Engineer: The site on this transglycosylase from Bacilli is mostly helical, with greasy side chains lying among charged and polar ones. How does a nanobody cover the first kind without stranding the second?

Target sequence: MGTEHQTCMCDECGTMLLVKGCSKVRKHDDGIREHYIKCPRCRTEYTSYYTNADIRRMQQKVKKLFALRATMKKETAFDLYTKKLKEAQKKLEAAMLQLKEEMSTPHPKISEG

Starting nanobody, numbered sequentially along the chain: QVQLVESGGGLVRPGGSLRLSCAASGSISSFDSMGWYRQAPGKQRELVARITSDGGTDYADSVKGRFTISRDNAKNAVYLQMNSLKPEDTAVYYCNADLNRLGLGDYWGQGTQVTVSS

Computed backbone of the complex, before any changes:
Amino acid sequence: MGTEHQTCMCDECGTMLLVKGCSKVRKHDDGIREHYIKCPRCRTEYTSYYTNADIRRMQQKVKKLFALRATMKKETAFDLYTKKLKEAQKKLEAAMLQLKEEMSTPHPKISEG
Amino acid sequence: QVQLVESGGGLVRPGGSLRLSCAASGSISSFDSMGWYRQAPGKQRELVARITSDGGTDYADSVKGRFTISRDNAKNAVYLQMNSLKPEDTAVYYCNADLNRLGLGDYWGQGTQVTVSS
Repeated sequence: MGTEHQTCMCDECGTMLLVKGCSKVRKHDDGIREHYIKCPRCRTEYTSYYTNADIRRMQQKVKKLFALRATMKKETAFDLYTKKLKEAQKKLEAAMLQLKEEMSTPHPKISEG
Repeated sequence: QVQLVESGGGLVRPGGSLRLSCAASGSISSFDSMGWYRQAPGKQRELVARITSDGGTDYADSVKGRFTISRDNAKNAVYLQMNSLKPEDTAVYYCNADLNRLGLGDYWGQGTQVTVSS
């Protein structure tokens, strides 16, 4: 919806793409979902981000905080919810970056001898 | 729901100036970026200017040197100062807020009409 006007160029074949039409979701183990862009010409895939169950709950919390803040009439409550929203967004961002890094690298094991 | 409300549009003669404002229901520092798009009759919506949370800006070539995007966190608003307006700037101007890095998509205002006519 909000990406209907965004374009990107496929790094492999140079085709210009509308991001909305190329966005896909793939399920992985342990409730992980991969959001990616797939070029319709050369079929190359570009991962945008991953989510897991905890991240999806955080996304819903952020959406809820945006909605609650829209109803705040007193400045003090608005400022409090602004702070809560900012903190929730930072936690969500950190979790998403952590998951993306984990999905992009070989899994280190604590007990590998 | 994030709500974005544009204001400041109107009718102005060529060479004139207008200042558009976008008020957000959420803290503007919470978005990855905010920006202005415009859509003239019969044309596709195009990016005009964008400002990132760290203050970086990007402009369409057609408005560079004439338009300035800015942010005021205290007033929780983003502005577009439009100088040296031309008839080809006539369009509906839309505020946009970007949360795509968090997987939450974009948010749009309802738009404000800008008409540049002699």

Analyst: The starting design leans on CDR3. Its Leu99, Leu102 and Leu104 lie against the target's helices, and its Arg101 pairs with target Glu93. All structures and binding effects here are computed rather than measured. Each variant is compared with the incumbent, the best design so far.

Engineer: Does Leu102Thr, in CDR3, reduce binding to the target?

Analyst: Yes, the predicted loss is large. Leu102 packs against target Gln89, Leu92 and Glu93, and its backbone hydrogen-bonds to target Gln59. With threonine, no reliable pose emerges. A short, polar side chain probably cannot cover the surface that leucine reaches.

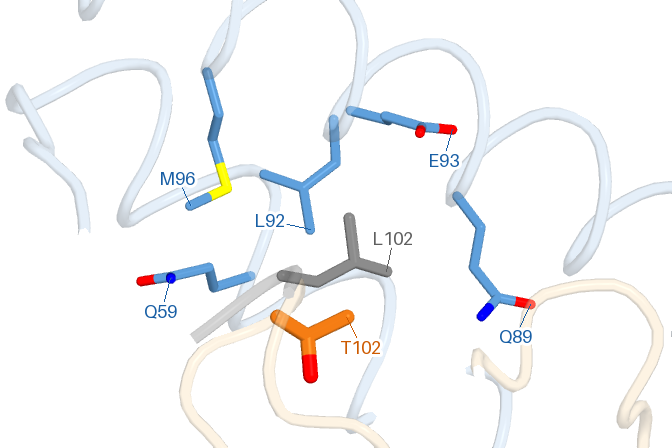
Leu102Thr overlaid on the incumbent's pose near target Gln59, Gln89, Leu92 and Glu93, with the old side chain gray, the new one orange and target residues blue. Each close-up shows one of several predicted models, with close polar atoms joined by dashes; the discussion ignores those that don't recur across predictions.

Engineer: Is it true that Leu99Gly would leave binding unaffected?

Analyst: No, predicted binding drops. Leu99 in CDR3 rests on target Phe66, and the glycine variant cannot be placed with confidence. Removing the side chain presumably uncovers that ring and loosens the loop.

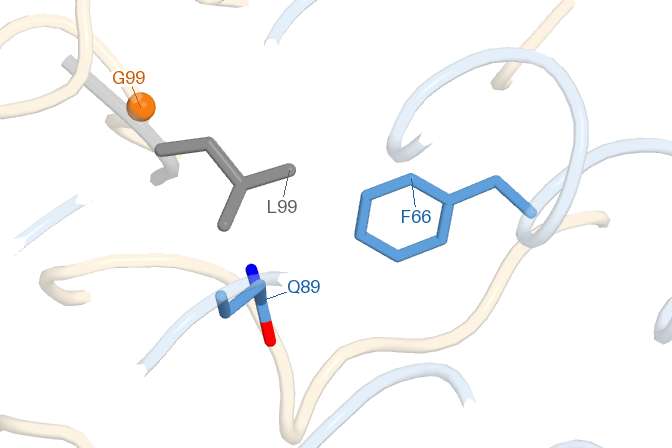
Leu99Gly beside target Phe66 and Gln89.

Engineer: Would swapping the incumbent for the Gly103Trp variant improve our hit?

Analyst: No, it is predicted to be a major setback. Gly103, between two CDR3 leucines, only grazes target Tyr49, Gln59 and Met96. Tryptophan yields no dependable pose, which suggests that light contact here does not mean room for a large ring.

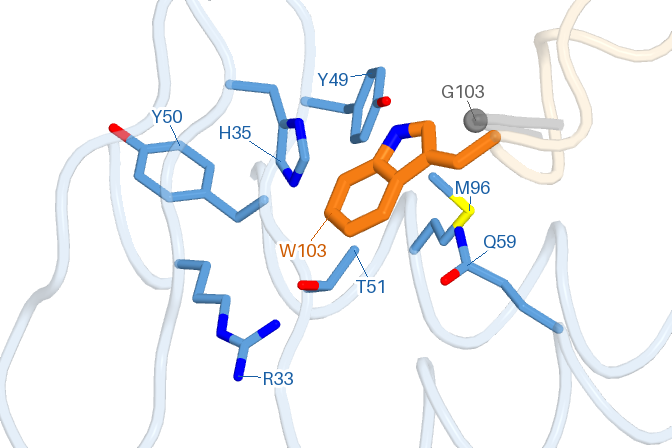
Gly103Trp overlaid on the incumbent's pose, with target Tyr49, Gln59 and Met96 among the residues drawn.

Engineer: Up, down or flat: how does Ser30Glu, in CDR1, affect binding?

Analyst: Up, in the prediction, so this variant becomes the incumbent. Ser30 offers a backbone hydrogen bond to target Gln89, whereas Glu30 forms a salt bridge with target Arg69. Elsewhere, binder Phe31 leaves target Phe66, and the backbone of binder Gly103 gains a hydrogen bond to target Gln59. The new charge pair plausibly helps, though the shift in CDR3 may contribute.

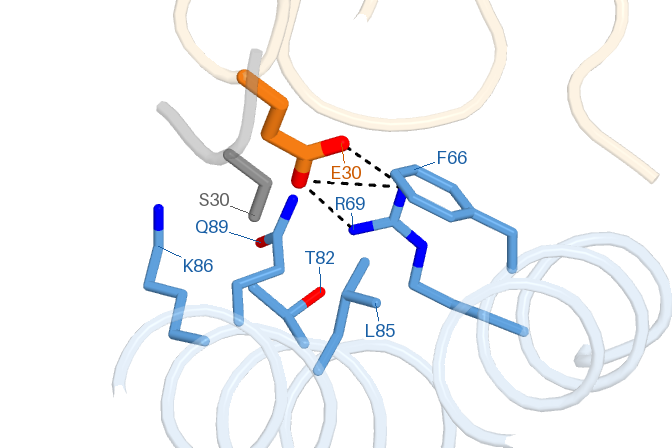
Ser30Glu with target Phe66, Arg69, Lys86 and Gln89.

Engineer: How does Asn100Thr change affinity for the target?

Analyst: The prediction is that it lowers it. Asn100 in CDR3 just brushes target Gln6 and Tyr49, and threonine is equally distant from target Thr3 and Tyr49. Binder Glu30 gains a backbone hydrogen bond to target Gln89, but Leu102 loses its packing on that residue and Gly103 loses its bond to target Gln59. Threonine's branching near the backbone may distort the loop.

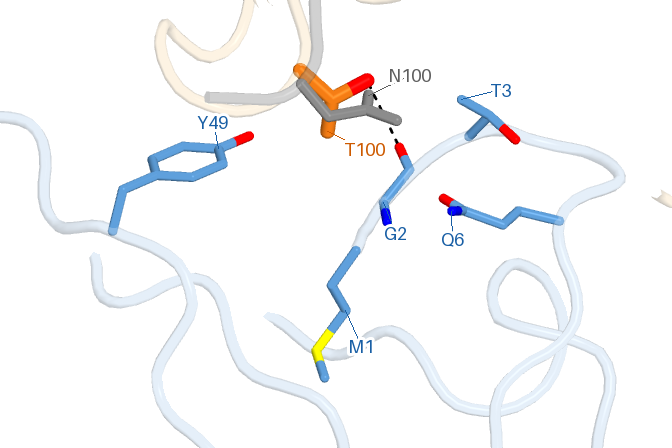
Asn100Thr near target Thr3, Gln6 and Tyr49.

Engineer: Say whether Gly103Leu hurts or helps binding.

Analyst: It hurts badly in the prediction. The incumbent's Gly103 bonds to target Gln59 through its backbone, and with leucine there is no trustworthy pose. Leucine is much smaller than tryptophan, so even moderate bulk seems too much here.

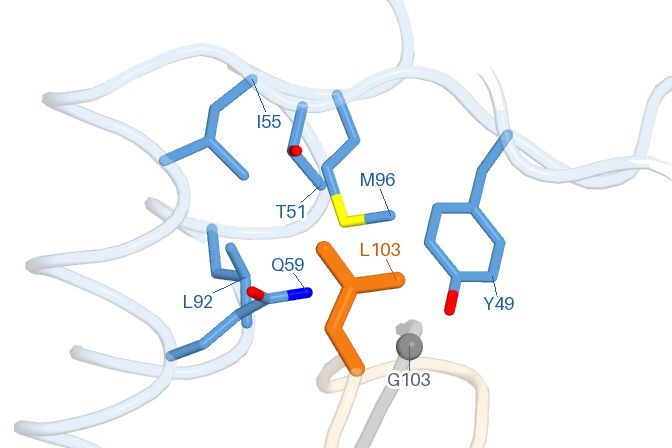
Gly103Leu overlaid on the incumbent's pose near target Tyr49, Gln59, Leu92 and Met96.

Engineer: Does Gly26His reduce binding to the target?

Analyst: Yes, modelled binding falls. Gly26 in CDR1 hardly reaches target Arg69 and Phe78, while histidine packs against Arg69. That added contact does not explain the decline. Perhaps histidine disturbs the arginine that binder Glu30 pairs with, or the loop needs glycine's flexibility.

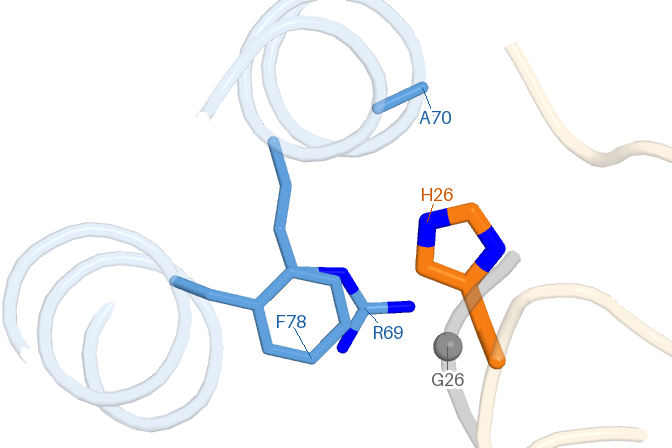
Gly26His beside target Arg69, Ala70 and Phe78.

Engineer: Is it true that Gly103Tyr would leave binding unaffected?

Analyst: No, computed binding drops steeply. In place of the glycine pose, with its backbone bond to target Gln59, there is no credible arrangement. Tyrosine's hydroxyl does not appear to make bulk any more acceptable.

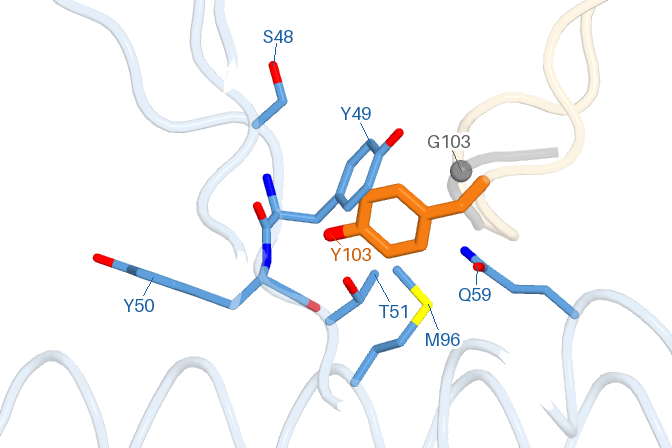
Gly103Tyr overlaid on the incumbent's pose near target Tyr49, Thr51, Gln59 and Met96.

Engineer: Would swapping the incumbent for the Asp106Asn variant improve our hit?

Analyst: No, a setback is predicted. The incumbent's Asp106, in CDR3, only skims target Gln6. Asparagine hydrogen-bonds to Gln6, packs against target Gly2 and makes a backbone-to-backbone bond with it. The contacts leave the result unexplained, although bonds to a possibly mobile chain end may be worth little, and the lost negative charge may matter.

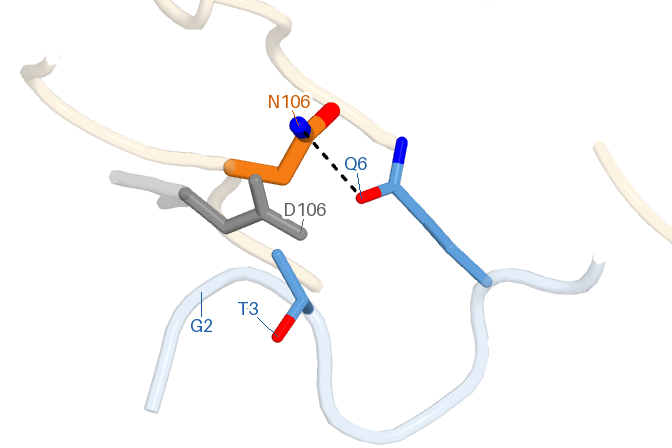
Asp106Asn with target Gly2, Thr3 and Gln6.

Engineer: Up, down or flat: how does Leu104Lys affect binding?

Analyst: Far down, by the prediction. Leu104 in CDR3 nestles among target Gln59, Val62, Lys63 and Leu92, while the lysine variant finds no convincing pose. The likely cost is a positive charge pushed into a largely nonpolar pocket that already has a lysine beside it.

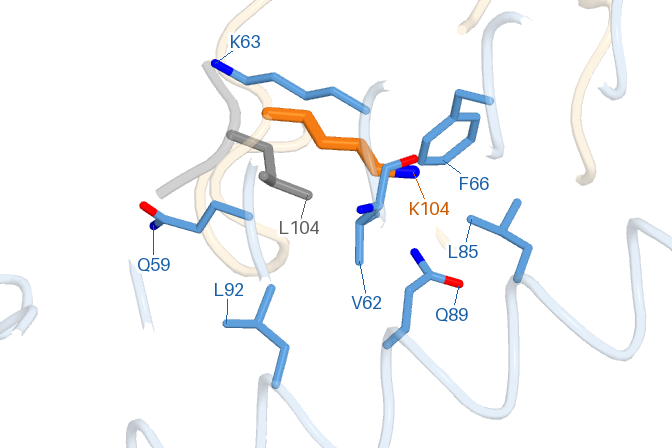
Leu104Lys overlaid on the incumbent's pose among target Gln59, Val62, Lys63 and Leu92.

Engineer: How does Glu30Asp change affinity?

Analyst: It is expected to lower it. Aspartate keeps the salt bridge to target Arg69, adds another to Lys86, packs against Phe66 and Leu85, and bonds to Gln89 through its backbone. Binder Ser29 and Asp106 also gain hydrogen bonds, to target Lys86 and Gln6 respectively. However, binder Gly103 loses its bond to target Gln59. The shorter acid may draw CDR1 inward at CDR3's expense, but the contacts do not settle it.

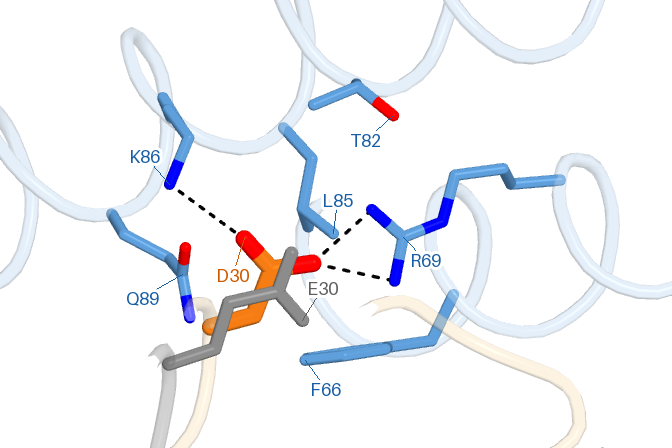
Glu30Asp with target Phe66, Arg69, Leu85, Lys86 and Gln89.

Engineer: Say whether Arg101Gly hurts or helps binding.

Analyst: It hurts, and the predicted damage is severe. Arg101 supplies CDR3's salt bridge to target Glu93, and with glycine the complex has no well-defined pose. Losing the charge pair is a likely cause, and a floppier loop could add to it.

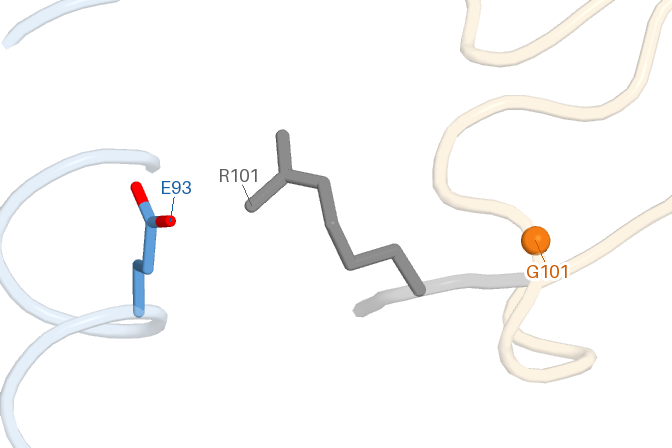
Arg101Gly overlaid on the incumbent's pose beside target Glu93.

Engineer: Does Asn100Arg reduce binding to the target?

Analyst: No, predicted binding holds about level, and the incumbent stays. Arginine, like asparagine, makes only glancing contact with target Gln6 and Tyr49. This position seems to tolerate length and charge, which fits the idea that threonine's trouble is its shape.

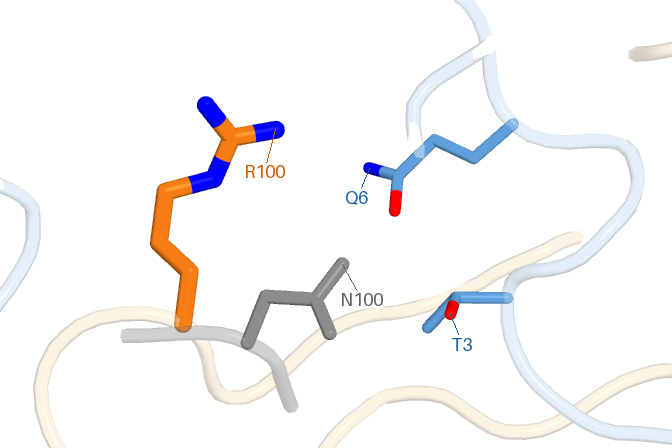
Asn100Arg near target Thr3 and Gln6.

Engineer: Is it true that Gly26Leu would leave binding unaffected?

Analyst: No, modelled binding declines. Leucine packs against target Phe66, where glycine only brushes target Arg69 and Phe78. Histidine and leucine find different partners and both fall short, so the explanation may lie in a backbone conformation that suits glycine.

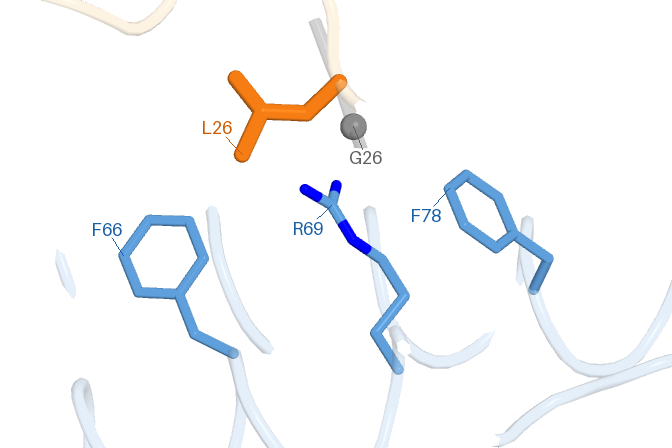
Gly26Leu with target Phe66, Arg69 and Phe78.

Engineer: Would swapping the incumbent for the Leu99Phe variant improve our hit?

Analyst: No, the prediction makes it a step back. Both side chains lie against target Phe66, so the contacts give no clear reason. With glycine also disfavored, I infer that leucine's size and shape suit this spot better than either a gap or a rigid ring.

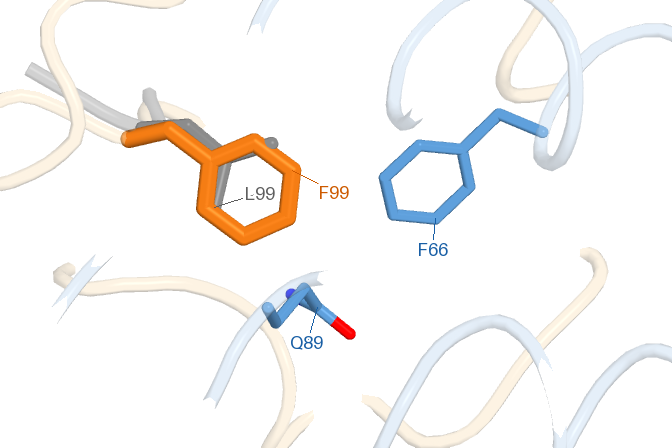
Leu99Phe beside target Phe66 and Gln89.

Engineer: Up, down or flat: how does Leu104Phe affect binding?

Analyst: Down in the prediction, though less than with lysine. Phenylalanine keeps leucine's partners, target Gln59, Val62, Lys63 and Leu92, but neighboring binder Gly103 loses its bond to Gln59. The ring probably suits the pocket's chemistry while being bulky enough to nudge the backbone.

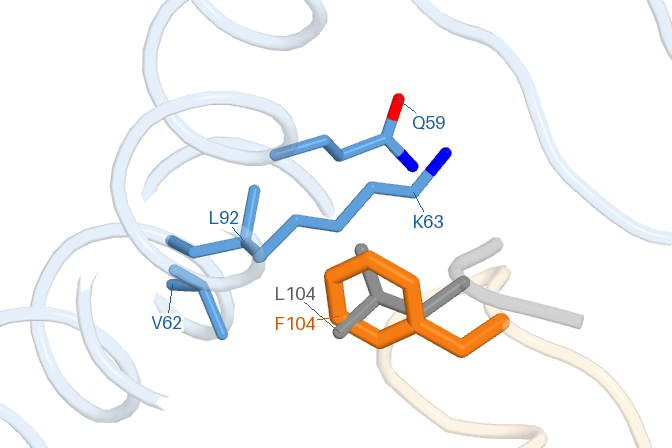
Leu104Phe among target Gln59, Val62, Lys63 and Leu92.

Engineer: How does Gly103Met change affinity?

Analyst: It is predicted to lower it sharply. Glycine's backbone bond to target Gln59 again gives way to an uncertain pose. Even a flexible, unbranched side chain fares like the rings and leucine, suggesting that there is little space or that the turn needs backbone angles easiest for glycine.

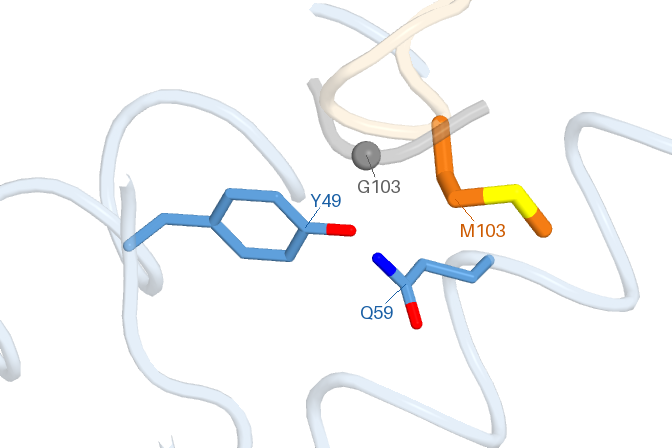
Gly103Met near target Tyr49 and Gln59.

Engineer: Say whether Tyr107Phe hurts or helps binding.

Analyst: It helps in the prediction, and this variant becomes the incumbent. Tyr107 in CDR3 scarcely meets target Phe66, whereas phenylalanine packs against it. The binder's framework Gln3 also comes to rest on Phe66 and hydrogen-bonds to its backbone. Removing the hydroxyl may let the ring settle closer, with no polar group to bury.

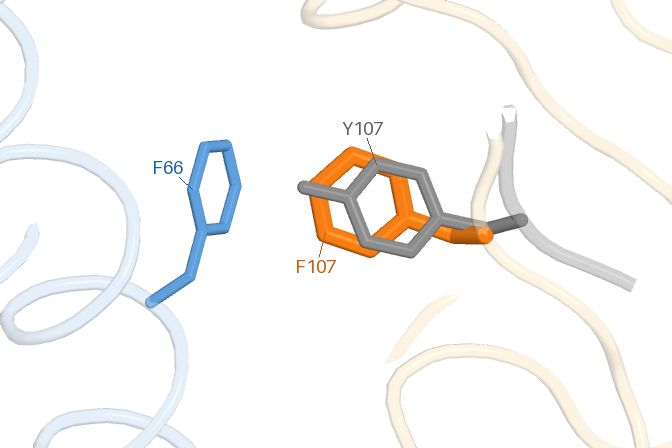
Tyr107Phe beside target Phe66.

Engineer: Which design is best overall?

Analyst: The one carrying Ser30Glu and Tyr107Phe. Its predicted binding is far better than the starting design's, although the modelled interface is only moderately confident.

Final sequence: QVQLVESGGGLVRPGGSLRLSCAASGSISEFDSMGWYRQAPGKQRELVARITSDGGTDYADSVKGRFTISRDNAKNAVYLQMNSLKPEDTAVYYCNADLNRLGLGDFWGQGTQVTVSS

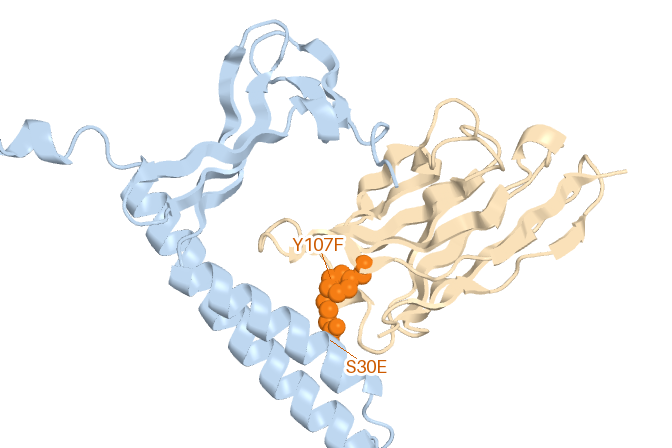
The whole final complex, with the target pale blue, the binder pale orange and the side chains that differ from the start as orange spheres.

Engineer: So what does this target want from a binder?

Analyst: The predictions favor a nonpolar CDR3 core supported by charge pairs. Binder Leu102 covers target Gln89, Leu92, Glu93 and Met96, and binder Leu104 fits against target Gln59, Val62, Lys63 and Leu92. Between them, Gly103 is preferred to every replacement tried. Target Phe66 is best served by binder Leu99 and Phe107, with framework Gln3 alongside. For charge, binder Arg101 pairs with target Glu93, and binder Glu30, favored over serine or aspartate, pairs with target Arg69.

The predictions argue against bulk at binder positions 26 and 103, shrinking Leu99 or Leu102, rings at 99 or 104, lysine at 104, stripping Arg101 and neutralizing Asp106. Position 100 accepts asparagine or arginine, but threonine is disfavored. Several variants add contacts and still lose predicted binding, so a well-seated CDR3 appears to matter more than touching more of the target.